The target is a toxin from Gammaproteobacteria.

Target sequence: MSRYRLAPAADQDIEAIATYTFETWGEQQTELYLDSLAKLFSTIAESPYLGRERKEIRSGIFSRNHQKHIIFYRVSEDWVEILRVLHHARDVEGAFE

Starting minibinder sequence: MSALDLFRKILREVFREGRDKNGNLDPDKAFDILIKVVEENEEVSEEFENELREVFEKEKKKGDPRVAIFKVALFVFRYLLSKQ

Here is the predicted structure of the unmutated complex.
Amino acid sequence: MSRYRLAPAADQDIEAIATYTFETWGEQQTELYLDSLAKLFSTIAESPYLGRERKEIRSGIFSRNHQKHIIFYRVSEDWVEILRVLHHARDVEGAFE
Amino acid sequence: MSALDLFRKILREVFREGRDKNGNLDPDKAFDILIKVVEENEEVSEEFENELREVFEKEKKKGDPRVAIFKVALFVFRYLLSKQ
């Protein structure tokens, strides 16, 4: 199964990442990173339970690391919802309030 | 096609194909390619195309045509997200 959906907050996270990457490293690095994120989301949807369950945040939330970011998601019967894409140094608990 | 998939496609097409024979970005060509890619995947009203052109011209005045094209692509991404 390779179905996933992006929550509105994850869409905003991705926009911010794309903007920062473009301003810092240019168009090629932006394309490569966005491609790698999209591929990872599909991989998560195929094997959603390989991620780490983050019960300390909330039961049912999972995470996977990707470069300098952590992908937070929730699993539904037929698809995965990507909840947040956060930088490792960011306060994770504050992102879920 | 998702908003992220269309955004990725736009960036790839405009920065790969929007170049002159010397490999330098041709921002007007890149903008035309952007419009074509969006039209292939979404209904594009004359009003929406005019909005994109206004963003493009405004951003070009800031001096970096690569940034101008990127900002138009971002505008499309935000638009698609707002449609839910």

None of these binders has been made or tested, so every structure and every effect on binding is a computed prediction.

What does R66->S do in the binder's fourth helix? Predicted binding is probably reduced. Arginine forms a salt bridge with the target's E27, whereas the short, neutral serine only grazes target F22. Losing that charge pair may cost something in this design, and the starting sequence remains the baseline.

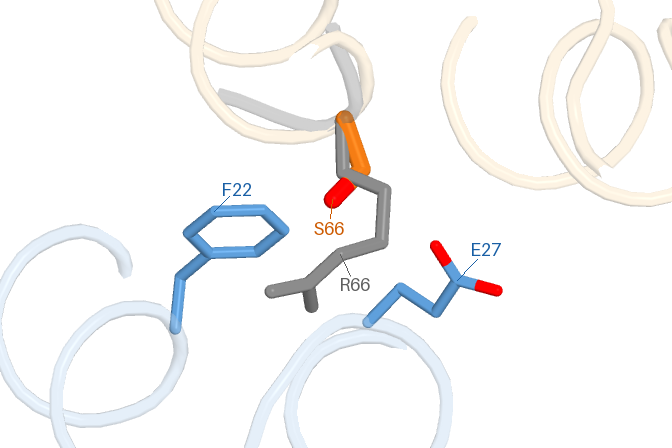
R66->S beside target F22 and E27, with the old side chain in gray, the new one in orange and target residues in blue. The close-ups each come from a single predicted structure, whose polar contacts are dashed; a bond that most other predictions lack is treated as absent in the text.

How does the neighboring substitution, V67->T, fare? The modelled interaction gets stronger. Valine packs against target F22, which the similarly sized but more polar threonine hardly reaches. Elsewhere, binder L4 picks up target A38 and binder F77 picks up target I14, so the benefit may come from a subtle resettling of the interface. T67 joins the baseline.

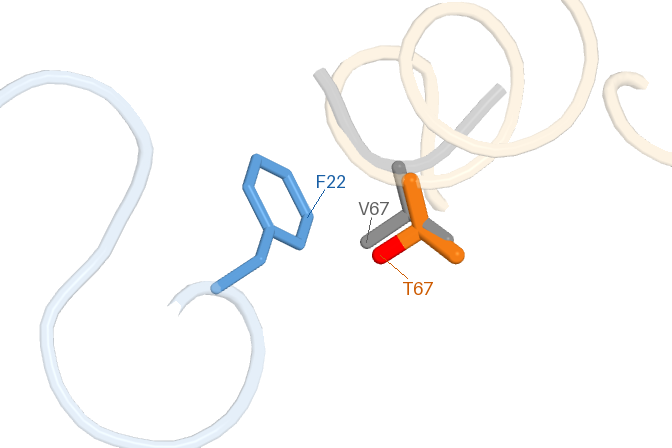
V67->T with target F22.

What happens when L11->V and R12->Y in the first helix are combined with F70->M in the fourth? The result is a large predicted loss, and the step is discarded. In the baseline, L11 brushes target T30, E31 and L34, R12 pairs with target D35, and F70 rests against target A18, T19 and F22. The variant cannot be placed reliably on the target. Removing both a charge pair and an aromatic ring could explain this, but no single substitution can be blamed.

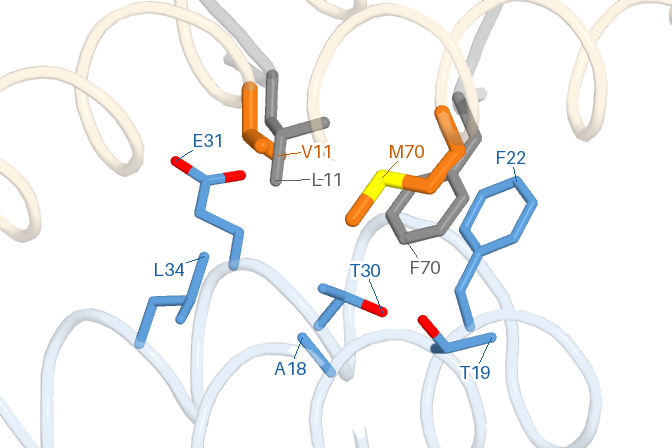
F70->M and L11->V with target A18, T19, F22, T30, E31 and L34.

What comes of R8->Q in the first helix? Predicted binding is sharply reduced, so R8 stays. Arginine lies against target L34, D35 and A38 and forms a salt bridge with D35. Glutamine keeps the packing on L34 and D35 but misses A38, and offers D35 only a neutral hydrogen bond. Binder R12 also loses its bridge to D35, and leaving this acid without either charged partner may contribute to the drop.

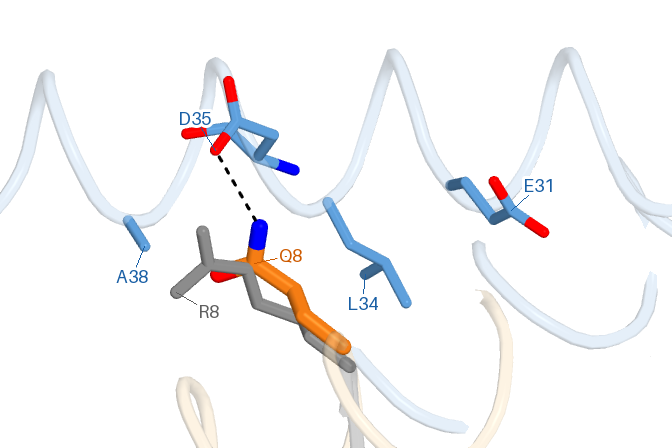
R8->Q with target E31, L34, D35 and A38.

And F15->L, farther along that helix? The modelled interaction gets weaker, and F15 is retained. Its ring packs against target F22 and E27, while the smaller leucine just skims E27. The binder shifts: its L4 leaves target A38 and F41 for E31 and D35, its F7 meets E31, and its R8 slips off target L34. The ring seems to help hold the helix in position.

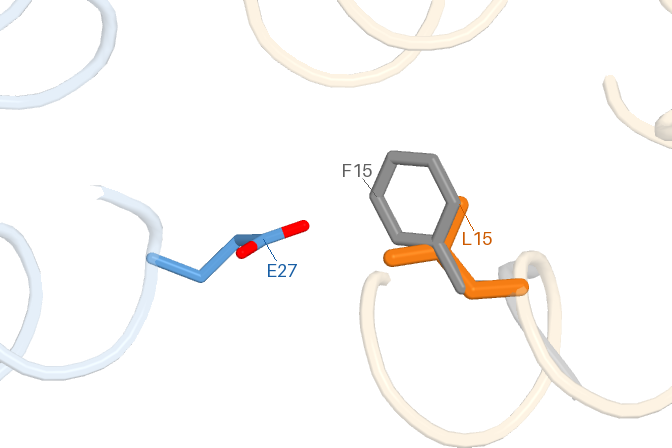
F15->L near target E27, with the old binder laid onto the new pose.

What is the effect of F70->V on its own? It brings a large predicted loss and is not kept. Phenylalanine spans target A18, T19 and F22, and with valine no dependable binding pose emerges. Valine is hydrophobic too, but presumably too short to cover this surface.

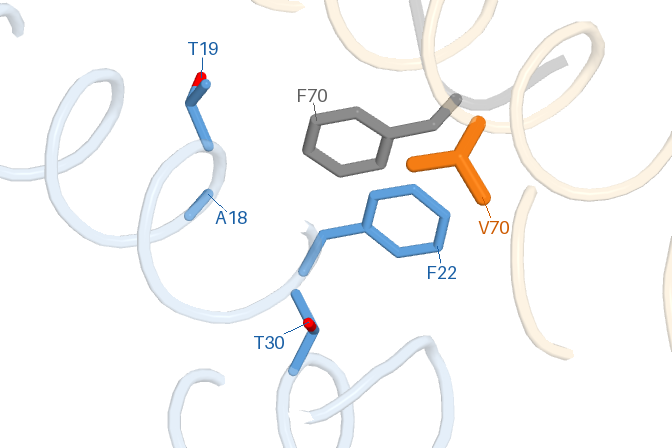
F70->V with target A18, T19, F22 and T30.

How does the design respond to R66->Y? The modelled interaction gets much weaker, leaving the baseline as it is. The salt bridge to target E27 is given up, and the binder's placement becomes uncertain. Serine removes the same charge with a milder effect, which suggests that the bulky, rigid ring is an additional problem here.

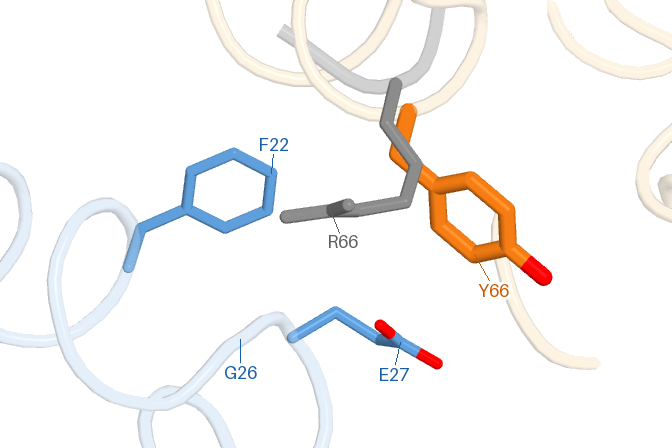
R66->Y with target F22, G26 and E27.

What about R8->K, exchanging one positive side chain for another? Predicted binding is greatly reduced, and arginine again stays. Lysine preserves the salt bridge to target D35 and the packing on L34 and D35, but lacks arginine's contact with A38. As with glutamine, binder R12 loses its own bridge to D35. Charge at position 8 is evidently not enough, and the effect on R12 may matter more.

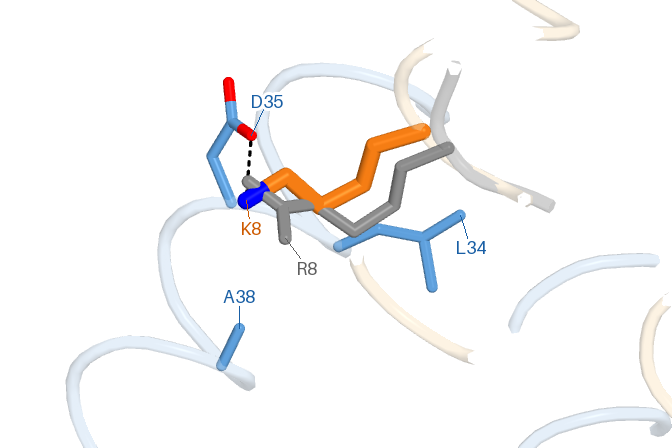
R8->K with target L34, D35 and A38.

What does L4->F do near the start of the first helix? This is a large predicted gain. In the baseline, leucine packs against target A38 and F41; phenylalanine keeps both and extends to L6, I14 and L34. The broad ring appears to fill this hydrophobic patch more completely. Binder R66 also settles against target E27, although binder F15 loses its packing on target F22. F4 is carried forward.

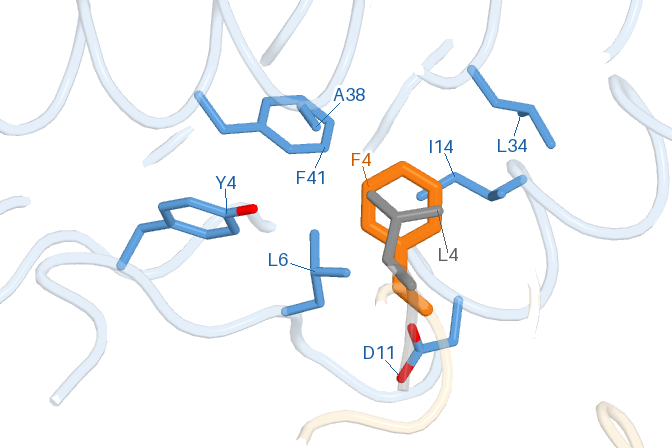
L4->F with target Y4, L6, D11, I14, L34, A38 and F41.

With F4 in place, how does R8->I behave? Predicted binding is essentially unchanged, so the baseline keeps R8. Isoleucine packs against target L34 and D35, giving up the salt bridge and the contact with A38. This time binder R12 holds on to D35 and adds a bridge to target E31, while binder F15 regains target F22. These contacts may compensate, or F4 may make the interface more forgiving than it is in the glutamine and lysine steps.

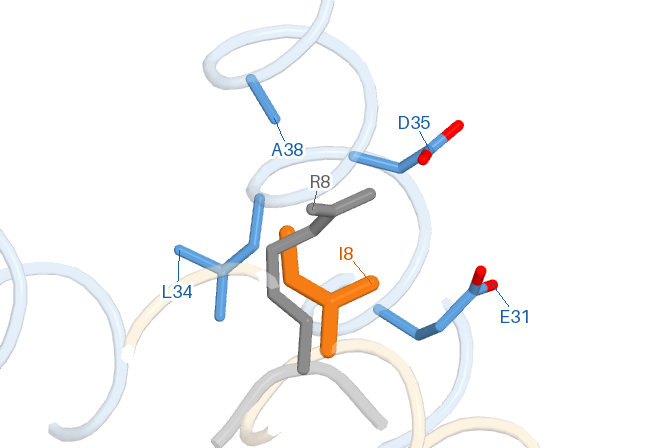
R8->I with target E31, L34, D35 and A38.

What follows from F77->R in the fourth helix? There is no clear predicted gain or loss, and it is not adopted. Phenylalanine packs against target I14 and E15. Arginine instead lies along target D11, hydrogen-bonds to its backbone and forms salt bridges with D11 and E15. The new polar contacts plausibly just offset the lost hydrophobic packing.

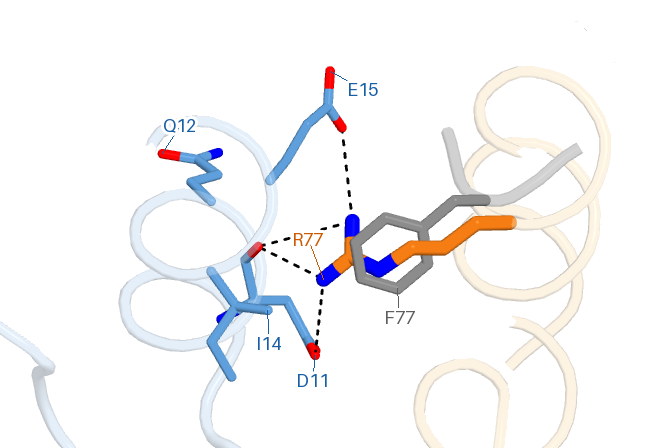
F77->R with target D11, Q12, I14 and E15.

How do L11->I, F70->V and L74->F work together? The modelled interaction gets far weaker, and none is kept. Isoleucine packs against target L34, which L11 only brushes, and F74 lies on target I14, E15 and A18, where L74 only skims E15 and T19. V70, however, retains F22 while losing A18 and T19, and binder F7 and F77 lose target A18 and I14, respectively. F70->V is the likeliest cause, given its earlier result alone, though the others may contribute.

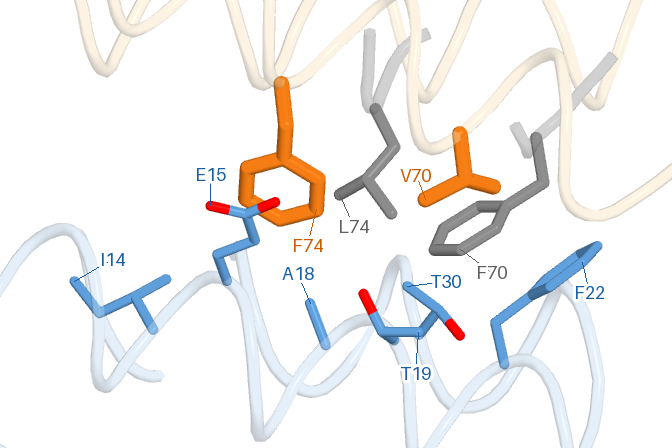
F70->V and L74->F with target I14, E15, A18, T19, F22 and T30.

What does R66->S do on the present baseline? Predicted binding stays about level, and R66 remains. Arginine now packs against target F22 and E27 as well as bridging to E27, while serine only grazes them. The bridge seems less important than in the starting design, perhaps because the interface is better anchored elsewhere.

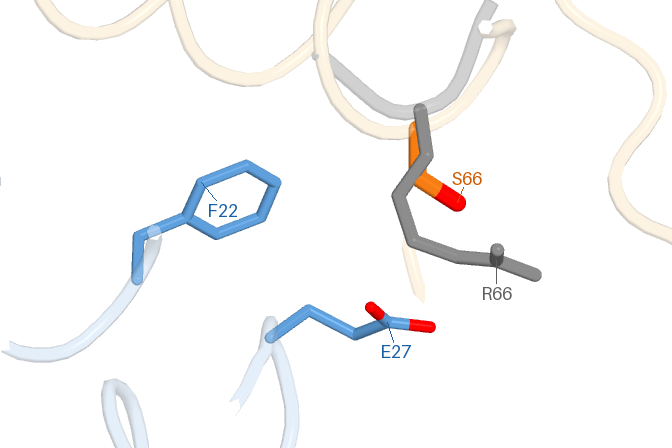
R66->S with target F22 and E27.

And R66->K? The modelled interaction is about as strong as before, so the baseline stands. Lysine keeps the packing and salt bridge with target E27 but drops the contact with F22, which apparently contributes little from this position.

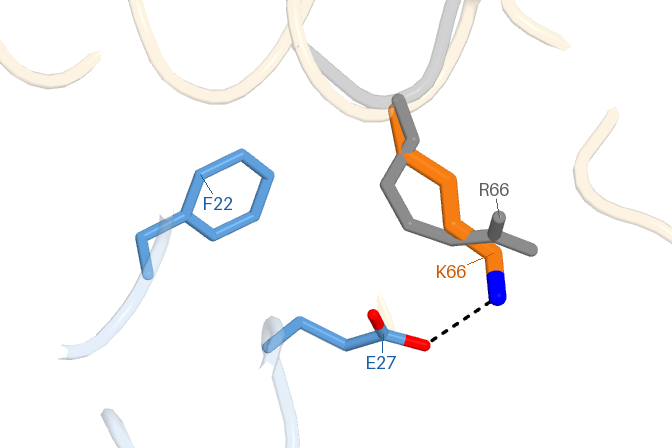
R66->K with target F22 and E27.

How does R66->N compare? Predicted binding is effectively unchanged, and the substitution is set aside. Asparagine replaces arginine's packing and salt bridge with a hydrogen bond to target E27. Together with serine and lysine, it suggests that this baseline accepts various polar side chains here, charged or not.

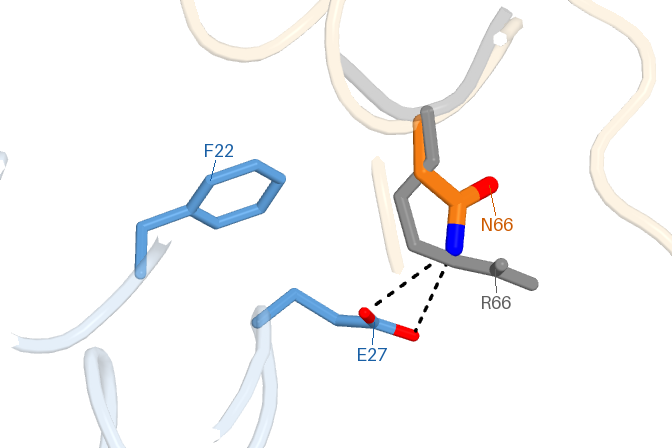
R66->N with target F22 and E27.

What results from L74->S, F77->Y and L81->V together in the fourth helix? Predicted binding is improved, and all three enter the baseline. S74 hydrogen-bonds to target E15, which leucine merely brushes. Y77 trades packing on target I14 for D11, stays against E15 and hydrogen-bonds to D11, including its backbone. V81 keeps leucine's contact with D11 and adds target P8, while binder F15 regains target F22. Hydroxyl groups plausibly suit this acidic stretch, but the credit cannot be divided among the substitutions.

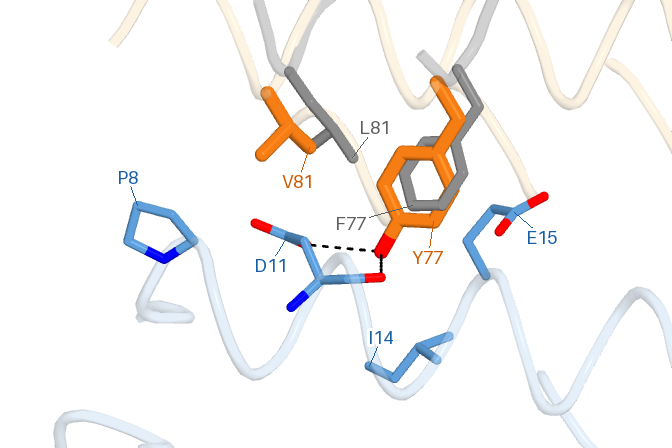
F77->Y and L81->V with target P8, D11, I14 and E15.

The best design overall carries L4->F, V67->T, L74->S, F77->Y and L81->V. It has a confidently modelled interface and much stronger predicted binding than the starting design.

Final sequence: MSAFDLFRKILREVFREGRDKNGNLDPDKAFDILIKVVEENEEVSEEFENELREVFEKEKKKGDPRTAIFKVASFVYRYLVSKQ

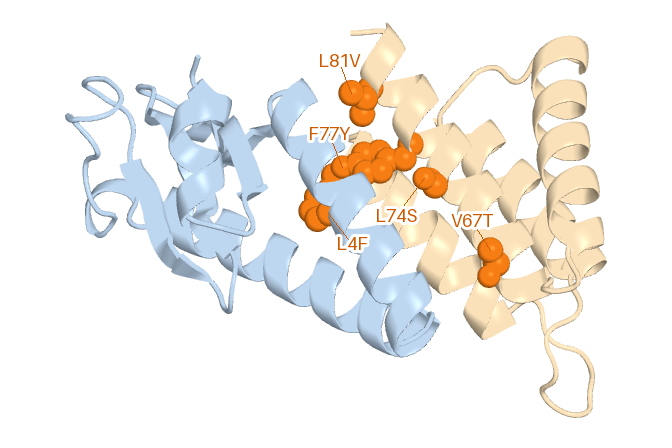
The whole final complex, with the target in pale blue, the binder in pale orange and side chains that differ from the start as orange spheres.

What does this target want from a binder? The predictions favor aromatic rings on its nonpolar surfaces: binder F4 in the patch formed by target L6, I14, L34, A38 and F41, binder F70 across target A18, T19 and F22, and binder F15 against target F22 and E27. Smaller side chains do worse at each of these positions.

Around those rings, the favored design meets the target's acids with arginines: R8 and R12 at D35, R16 at E31, R19 and R66 at E27, and R78 at E15. It also has threonine at 67 and, as a set, S74, Y77 and V81 along target P8, D11 and E15. Once F4 and T67 are present, position 66 tolerates serine, lysine or asparagine, and position 8 tolerates isoleucine.

The predictions argue against shrinking the aromatic anchors and, at least on the earlier baseline, against tyrosine at 66 and glutamine or lysine at 8, both of which cost R12 its pairing with target D35. Extra salt bridges alone, as with arginine at 77, do not guarantee a predicted gain.